Mutating a nanobody against a mycobacterial PPE protein

The target was a PPE family protein from Mycobacterium haemophilum: MYFGALPPEVNSANMYAGAGADSMYAAANDWQDLASELNIAATGFDGVFCALQREWLGPTAIRMAEAALPYKWWLWAVWRHVIVSAKQTLILAEAYEAAFEMTVPPEYIAWNRAELQTLIADNAFGQNVAAIAGLEEQYDEFWAQDVEAMDTYATRALDALSAVTPFKTAPQITGELRPVPEAVAVSSGSATTPSSISPAW

The starting nanobody, numbered sequentially along its chain: QVQLVESGGGLVQAGGSLRLSCAASRSIKYLYAMGWYRQAPGKQRELVADITYFGRTNYADSVKGRFTIARDNAKNTAYLQMNSLKPEDTAVYYCNAKVFGRGEQDLWGQGTQVTVSS

A model of the two together, with the target as the first chain:
Amino acid sequence: MYFGALPPEVNSANMYAGAGADSMYAAANDWQDLASELNIAATGFDGVFCALQREWLGPTAIRMAEAALPYKWWLWAVWRHVIVSAKQTLILAEAYEAAFEMTVPPEYIAWNRAELQTLIADNAFGQNVAAIAGLEEQYDEFWAQDVEAMDTYATRALDALSAVTPFKTAPQITGELRPVPEAVAVSSGSATTPSSISPAW
Amino acid sequence: QVQLVESGGGLVQAGGSLRLSCAASRSIKYLYAMGWYRQAPGKQRELVADITYFGRTNYADSVKGRFTIARDNAKNTAYLQMNSLKPEDTAVYYCNAKVFGRGEQDLWGQGTQVTVSS
């Protein structure tokens, strides 16, 4: 994005008016809770799968294992995807906080502009020329600082979002039909999730 | 953490002079003014003088013409030159730094005693 066309009054006001990173932190925690539940489910499936393989022999047992193995690996793939989603959501939240800390407070920009007007109004003899120049230099620094904050945030946000890939639907276990999991729809379409990715920006 | 360290207080006879200094331990982000407040026993804390980052000054009526505030931004220091001191100037003098920022509040020094004897 080209943030250099916007003055610091706009860039700073937009950053300070935003909802903050709290919803992103909450979403990361929700992803982590889901990852914990998936780990329990996948571990439980592995346990039953291994126990069954020990107790059954012959062609029927082999066919059952071959049919169930893709589902076992899919559970672990979903778990890994959820872990990545949690991590990338946290990275996004931290990138937002860093940009906020870099952004010049709107009130300081307002002070700079008001102080400038006061000094111009009281400059009949040129006694304030140096102070006026200093305020304008400071304003240019605010402009550059805000642009850097916004550009850095935009870059980190794109990197974090690009790291989240869609995952595949669950494989069928011979004759079973399953609906598409909610997480697959979210990853492939930027669709709604259970509060994990809010449009805080 | 930025700390404000005051110096230059003490006991002086009426008509005398003192120079207060307030040094910040490091550069203060988004600082727009520094100054002094004072509090005499039984009275409310009052502004004595302040100076903006670019040099605009403001004085309480009771000290105009006698006190001069100055700053050295490179040293993160503000100075209060107090001349023609009167017994009613006796107070604890507090350095103050005004800042803008998320969660930022004004910074205050610990205070330095100024006592003017007759």

All structures and effects on binding here are a model's predictions, and none was measured.

1. The starting nanobody was the first template, and this mutant changed its lysine 29 to serine and tyrosine 30 to methionine. Lys29 had grazed the target, while Tyr30 lay against the target's Val104, Pro105 and Tyr108 and hydrogen-bonded to Gln145. The pair was predicted to be very harmful to binding. No reliable pose emerged, perhaps because methionine has neither tyrosine's flat ring nor its hydroxyl.

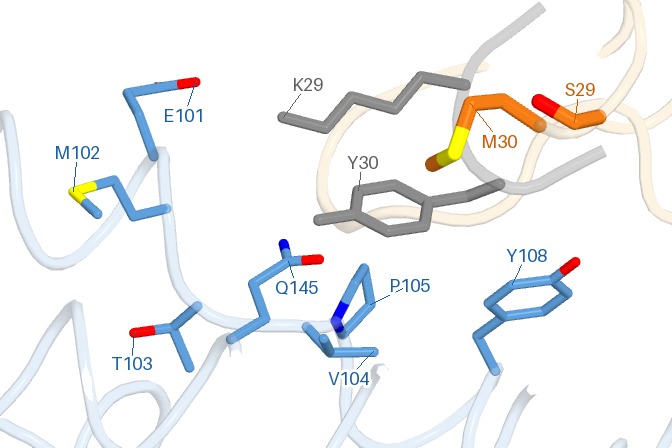
Tyrosine 30 to methionine and lysine 29 to serine, overlaid on the template's pose near target Val104, Pro105, Tyr108 and Gln145, with old side chains gray, new ones orange and target residues blue. The close-ups each come from a single predicted structure, whose polar contacts are dashed; the description keeps to bonds found in a majority of the models.

2. Next came arginine 56 to tyrosine and arginine 102 to isoleucine. Arg56 had formed a salt bridge with the target's Glu115 and rested on Thr118 and Leu119; Arg102 had paired with the target's Glu97 and touched its Phe100. Predicted affinity fell sharply. The model could not place the mutant with confidence, plausibly because neutral side chains cannot form those salt bridges.

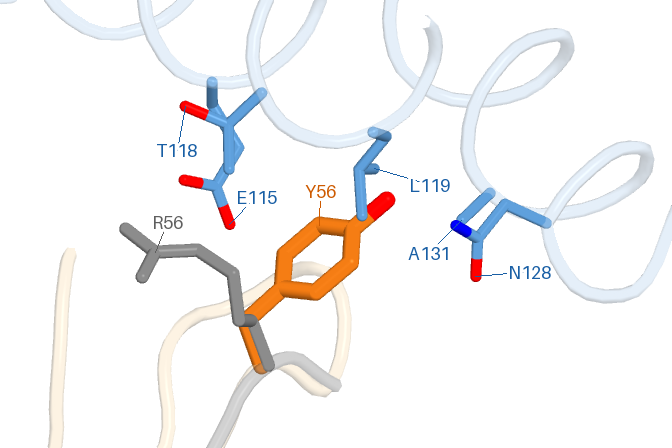
Arginine 56 to tyrosine, overlaid on the template's pose near target Glu115, Thr118 and Leu119.

3. This mutant combined tyrosine 30 to valine with tyrosine 32 to phenylalanine. In CDR1, Tyr30 had covered the target's Val104 and Pro105, and Tyr32 its Tyr108 and Trp111. In the model, it seemed to bind far less strongly than the template. Its pose was uncertain; valine was probably too short to fill in for a ring, though either mutation could have contributed.

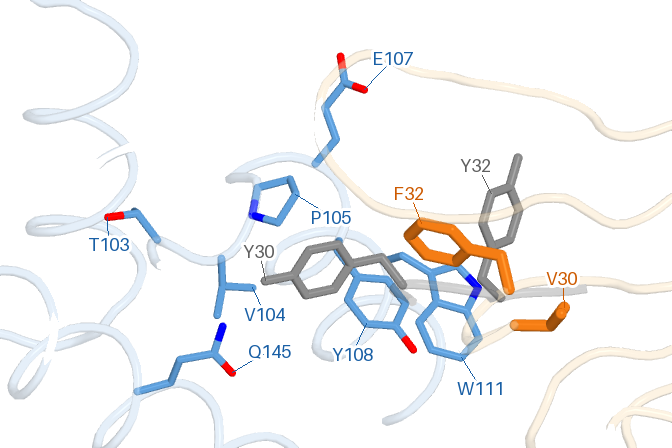
Tyrosine 30 to valine and tyrosine 32 to phenylalanine, overlaid on the template's pose near target Pro105, Tyr108 and Trp111.

4. The mutations were leucine 31 to phenylalanine, tyrosine 53 to glutamate, valine 99 to leucine and phenylalanine 100 to tyrosine. Leu31 had a backbone hydrogen bond with the target's Tyr108, Tyr53 brushed Trp111, Val99 had no lasting contact, and Phe100 sat against Glu107, Tyr108 and Trp111. Modelled binding deteriorated badly. With no dependable pose, the cause could not be traced.

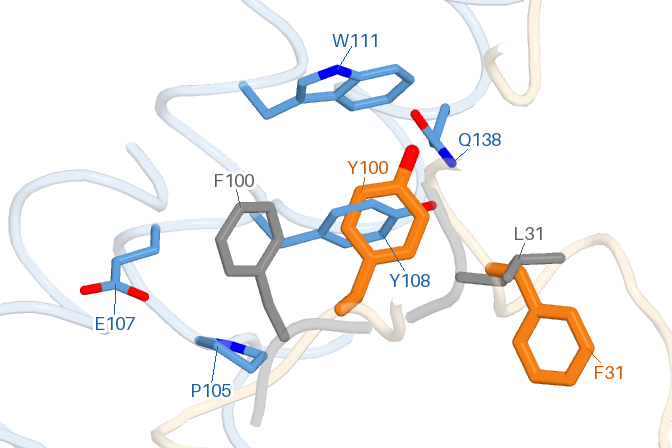
Phenylalanine 100 to tyrosine and leucine 31 to phenylalanine, overlaid on the template's pose near target Glu107, Tyr108 and Trp111.

5. This mutant took tyrosine 30 to arginine, phenylalanine 54 to tyrosine, arginine 56 to aspartate and arginine 102 to tyrosine. Phe54 had nestled among the target's Trp111, Ala131, Gly134, Leu135 and Gln138, Tyr30 lay on Pro105, and the arginines held glutamates. The predicted effect was severely harmful. No pose was convincing, and Asp56 would likely have repelled the target's Glu115.

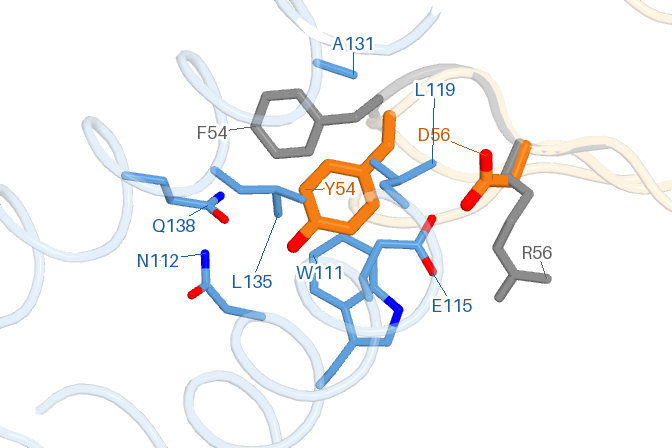
Phenylalanine 54 to tyrosine and arginine 56 to aspartate, overlaid on the template's pose near target Trp111, Glu115 and Leu135.

6. Here the mutations were lysine 29 to arginine, tyrosine 32 to phenylalanine, phenylalanine 54 to tyrosine and glutamine 105 to glutamate. Both old rings had touched the target's Trp111, while Lys29 and Gln105 made little or no contact. Computed affinity went down. Each replacement resembled its predecessor in shape, yet the pose was unreliable, leaving no contacts to explain the loss.

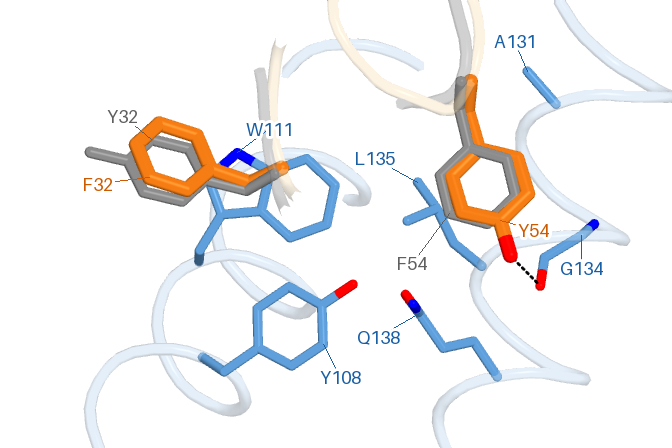
Phenylalanine 54 to tyrosine and tyrosine 32 to phenylalanine near target Tyr108, Trp111 and Leu135.

7. Next were tyrosine 30 to phenylalanine, tyrosine 32 to arginine, phenylalanine 54 to glycine and arginine 56 to asparagine. The old rings had covered the target's Pro105, Tyr108 and Trp111, and Arg56 had paired with Glu115. Predicted binding seemed much weaker than the template's. The mutant never settled into a clear pose, probably from losing so much aromatic surface along with a salt bridge.

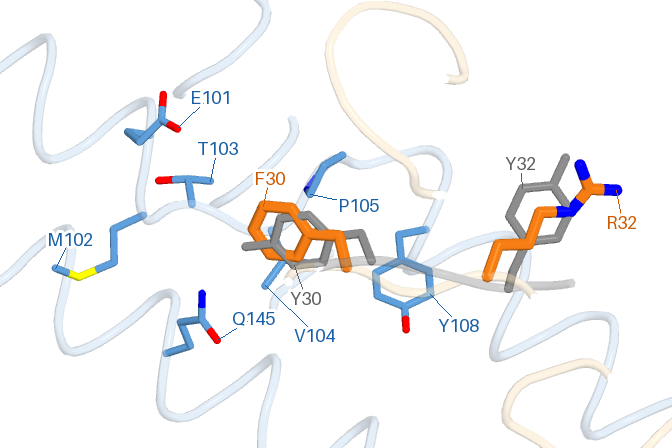
Tyrosine 30 to phenylalanine and tyrosine 32 to arginine near target Val104, Pro105, Tyr108 and Gln145.

8. This mutant carried only tyrosine 32 to phenylalanine and phenylalanine 54 to tyrosine. Tyr32 had leaned on the target's Tyr108 and Trp111, and Phe54 had spanned from Trp111 to Gln138. Modelled binding worsened against the template. Phe32 kept the same partners, while Tyr54 gained a hydrogen bond to the backbone of the target's Gly134 but lost Trp111 and Gln138. That trade, or the missing hydroxyl at 32, may have been the cost.

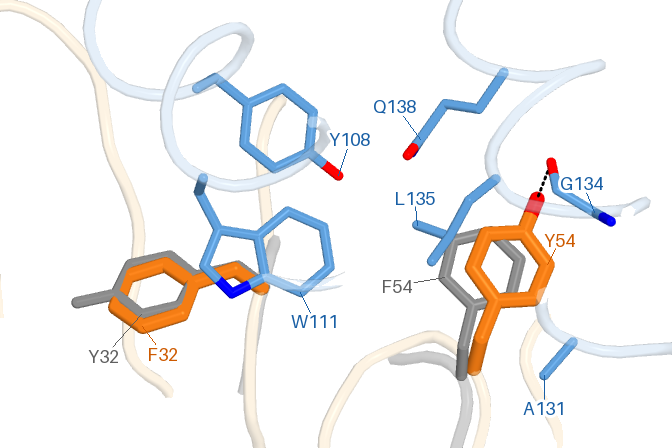
Phenylalanine 54 to tyrosine and tyrosine 32 to phenylalanine near target Tyr108, Trp111, Gly134 and Gln138.

9. The mutations were leucine 31 to isoleucine, threonine 52 to alanine, arginine 56 to glycine and glycine 101 to serine. Thr52 and Arg56 had both bonded to the target's Glu115, Leu31's backbone to Tyr108, and Gly101 skimmed Pro105. The set was computed to be very harmful. No trustworthy pose remained, possibly because the target's Glu115 had lost its polar partners.

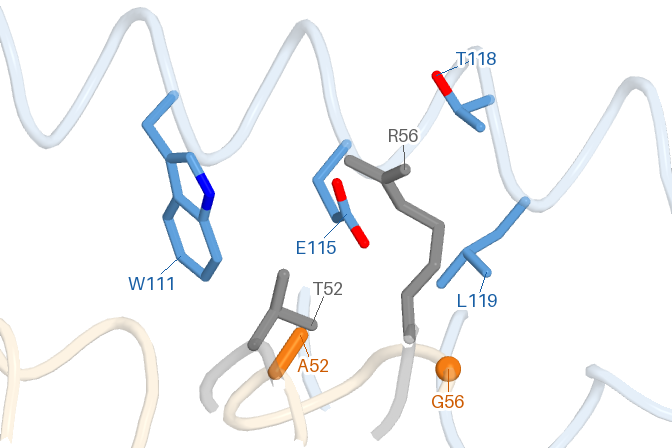
Arginine 56 to glycine and threonine 52 to alanine near target Glu115, Thr118 and Leu119.

10. This mutant changed tyrosine 32 to tryptophan, phenylalanine 54 to asparagine, arginine 56 to threonine and phenylalanine 100 to valine. The old rings had surrounded the target's Trp111, with Arg56 nearby on Glu115. Predicted affinity dropped steeply. The placement was uncertain, and a larger ring at 32 presumably could not make up for smaller side chains elsewhere.

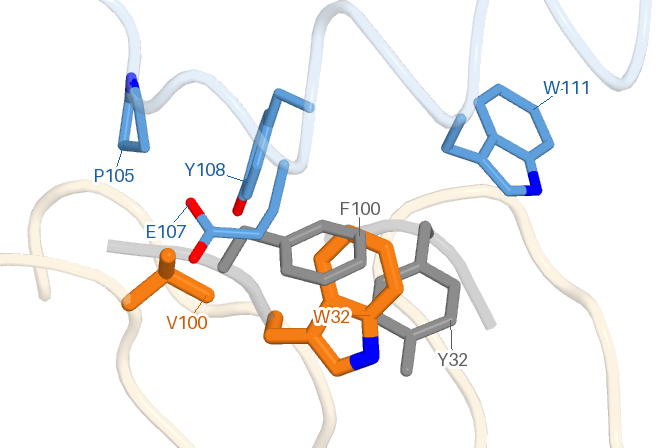
Phenylalanine 100 to valine and tyrosine 32 to tryptophan near target Glu107, Tyr108 and Trp111.

11. Then came lysine 29 to arginine, leucine 31 to phenylalanine, threonine 52 to lysine and phenylalanine 100 to asparagine. Lys29 had been marginal, Leu31 and Phe100 met the target's Tyr108, and Thr52 hydrogen-bonded to Glu115. The modelled mutant appeared to bind far more weakly. It had no firm pose; small, polar asparagine was probably a poor match for the target's rings.

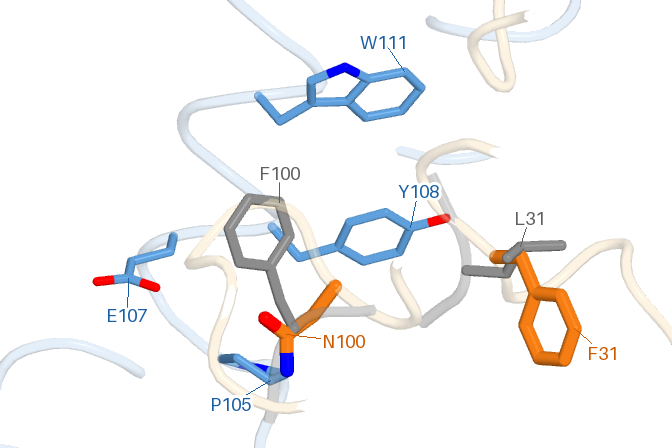
Phenylalanine 100 to asparagine and leucine 31 to phenylalanine, overlaid on the template's pose near target Tyr108 and Trp111.

12. This mutant paired tyrosine 53 to glutamate with phenylalanine 100 to tyrosine. Tyr53 had only brushed the target's Trp111, while Phe100 lay on Glu107, Tyr108 and Trp111. Predicted binding improved, and this became the template. Glu53 hydrogen-bonded to the target's Tyr108 and Gln138 and pressed against Trp111, and Tyr100 added Pro105 to the old contacts. A carboxylate likely suited those hydrogen-bond donors. Both mutations were also in mutant 4, which implicated Phe31, Leu99 or both in that loss.

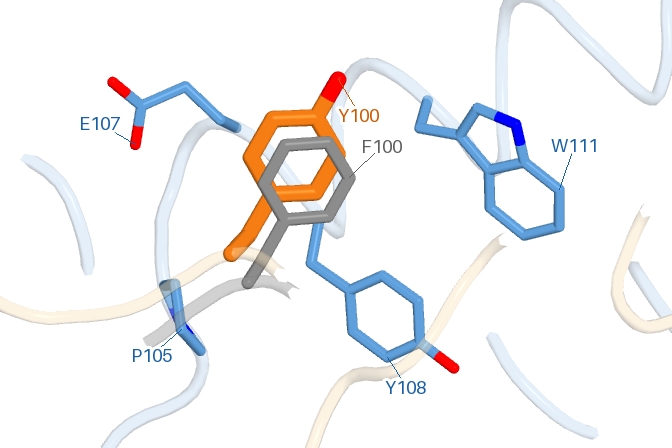
Phenylalanine 100 to tyrosine near target Pro105, Glu107, Tyr108 and Trp111.

13. The new template received lysine 29 to arginine, leucine 31 to valine, tyrosine 32 to aspartate and tyrosine 100 to serine. Lys29 and Leu31 had made only glancing contact, but both tyrosines rested on the target's Tyr108 and Trp111. The combination was predicted to hurt binding badly. No credible pose appeared, likely because short polar side chains left that aromatic patch uncovered.

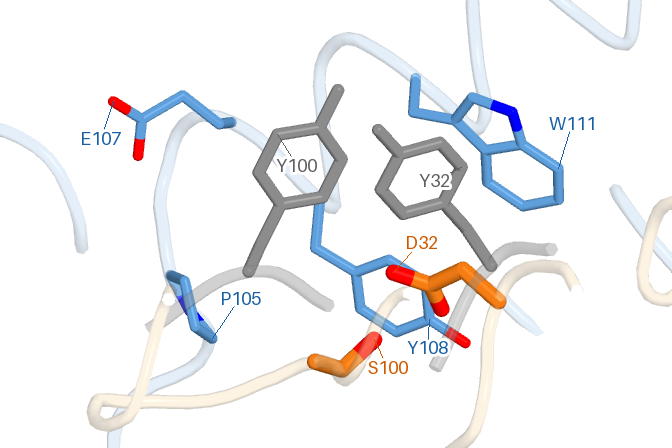
Tyrosine 100 to serine and tyrosine 32 to aspartate, overlaid on the template's pose near target Tyr108 and Trp111.

14. Next were phenylalanine 54 to tyrosine and tyrosine 100 to phenylalanine. Phe54 had sat between the target's Trp111 and Leu135, and Tyr100 stretched from Pro105 to Trp111. Computed affinity stayed about level, and the template was kept. Phe100 retained those contacts. Tyr54 again bonded to the backbone of the target's Gly134, while both it and Glu53 lost their packing against Trp111. Unless the effects cancelled, either ring served at both positions, pointing toward Glu53 for mutant 12's gain and Phe32 for mutant 8's loss.

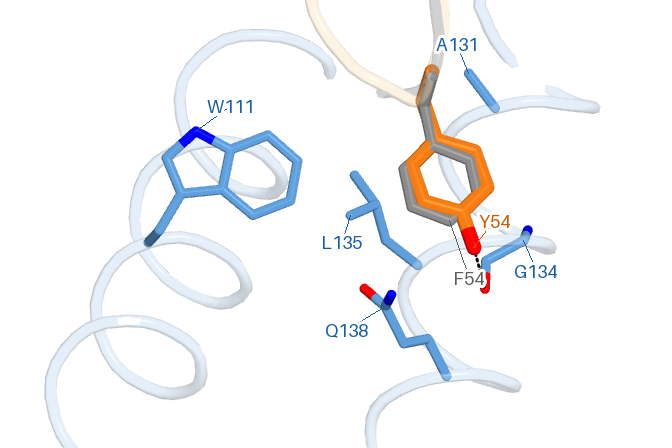
Phenylalanine 54 to tyrosine near target Trp111, Gly134, Leu135 and Gln138.

15. This mutant took tyrosine 32 to arginine and arginine 102 to valine. Tyr32 had touched the target's Tyr108 and Trp111, and Arg102 the target's Glu97 and Phe100. It seemed, by prediction, to bind much less strongly than the template. The pose was unresolved, so the lost ring and the lost salt bridge were both plausible causes.

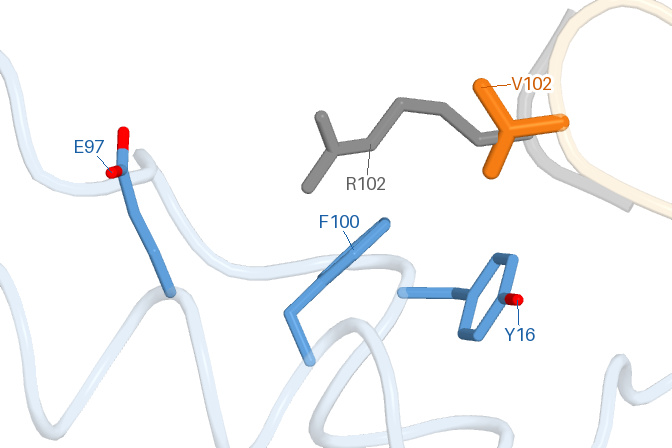
Arginine 102 to valine near target Tyr16, Glu97 and Phe100.

16. The mutations were lysine 29 to arginine, alanine 33 to leucine, valine 99 to threonine and glycine 101 to aspartate. Lys29 had grazed the target's Glu101 and Gly101 its Pro105; the others had no stable contact. Modelled binding improved, making this the template. Arg29 formed a salt bridge with the target's Glu101 and hydrogen-bonded to its backbone, and Arg102 switched to that glutamate from the target's Glu97 and Phe100. Leu33 and Thr99 still made no steady contact. The arginines may have outweighed repulsion between the binder's Asp101 and the target's Glu101, but no mutation was isolated.

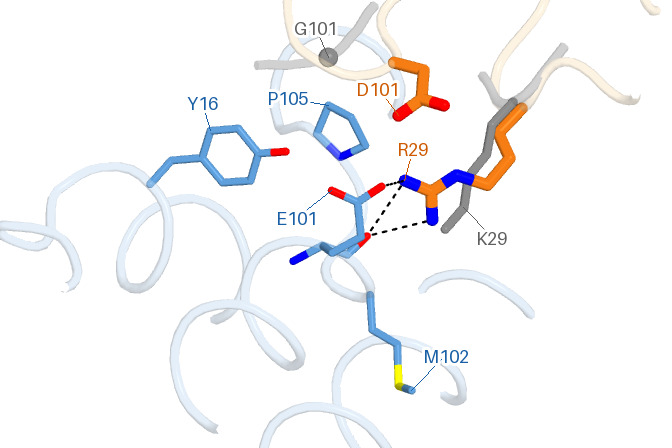
Lysine 29 to arginine and glycine 101 to aspartate near target Glu101, Met102 and Pro105.

17. This mutant changed tyrosine 30 to isoleucine and glutamate 53 to serine. Tyr30 had covered the target's Val104, Pro105 and Tyr108 and bonded to Gln145, while Glu53 bonded to Tyr108 and Gln138. The predicted harm to binding was large. No pose was secure, probably because isoleucine cannot hydrogen-bond through its side chain and serine lacks glutamate's reach.

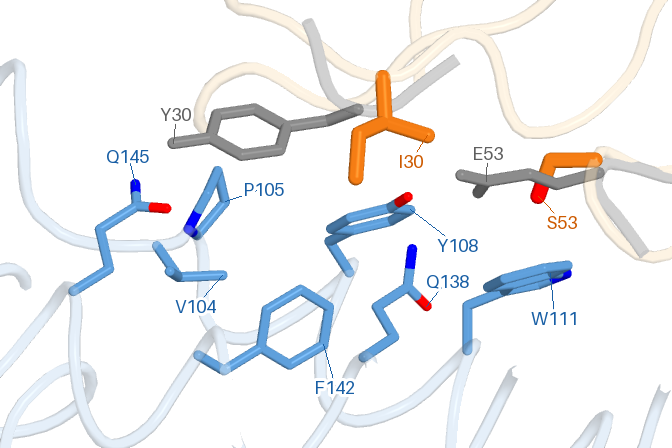
Tyrosine 30 to isoleucine and glutamate 53 to serine, overlaid on the template's pose near target Tyr108, Gln138 and Gln145.

18. Here the mutations were tyrosine 30 to aspartate, tyrosine 32 to phenylalanine, tyrosine 100 to isoleucine and arginine 102 to tyrosine. The tyrosines had all touched the target's Tyr108, and Arg102 paired with its Glu101. Predicted affinity plunged. The nanobody shifted to a different pose, with Phe32 on the target's Trp76, Trp79 and Arg80, Ile100 just reaching Arg80, and Asp30 and Tyr102 making no steady contact. Too little of the original grip seemed to remain.

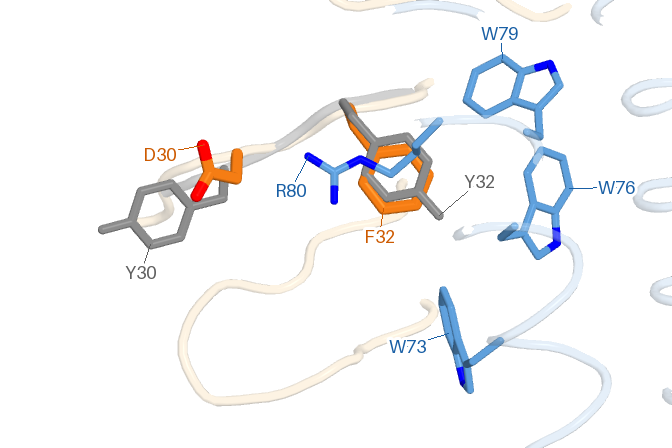
Tyrosine 32 to phenylalanine and tyrosine 30 to aspartate near target Trp76, Trp79 and Arg80, with the old binder overlaid on the mutant's pose.

The best design was mutant 16, which added Arg29, Leu33, Thr99 and Asp101 to the Glu53 and Tyr100 of mutant 12. It was predicted to bind far better than the start, with moderate confidence in the interface.

Its sequence was: QVQLVESGGGLVQAGGSLRLSCAASRSIRYLYLMGWYRQAPGKQRELVADITEFGRTNYADSVKGRFTIARDNAKNTAYLQMNSLKPEDTAVYYCNAKTYDRGEQDLWGQGTQVTVSS

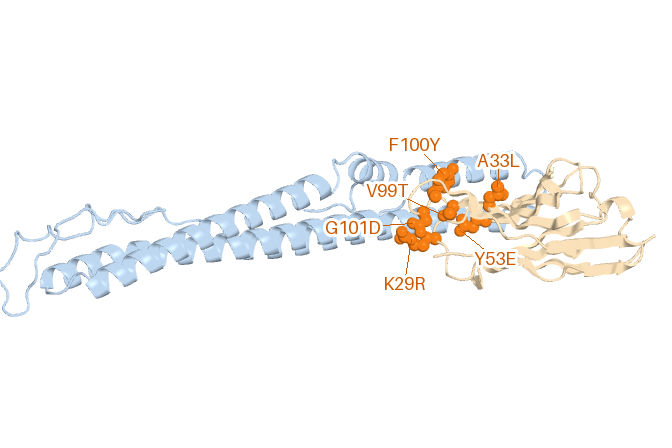
The final complex, with the target pale blue, the nanobody pale orange and side chains that differ from the start as orange spheres.

The predictions favored aromatic rings over the target's Val104, Pro105, Tyr108, Trp111 and Leu135: tyrosine at binder positions 30 and 32, and phenylalanine or tyrosine at 54 and 100. Around those rings they favored complementary polar groups, with Glu53 bonding to the target's Tyr108 and Gln138, Thr52 and Arg56 holding its Glu115, and Arg29 and Arg102 meeting its Glu101.

They disfavored replacing those rings with small or charged side chains, or removing the arginines at 56 and 102. Every mutant that altered Tyr30, Leu31, Tyr32 or Thr52 also had weaker predicted binding. Since mutations always came in groups, these preferences remain inferences, and Leu33, Thr99 and Asp101 may simply have been carried along.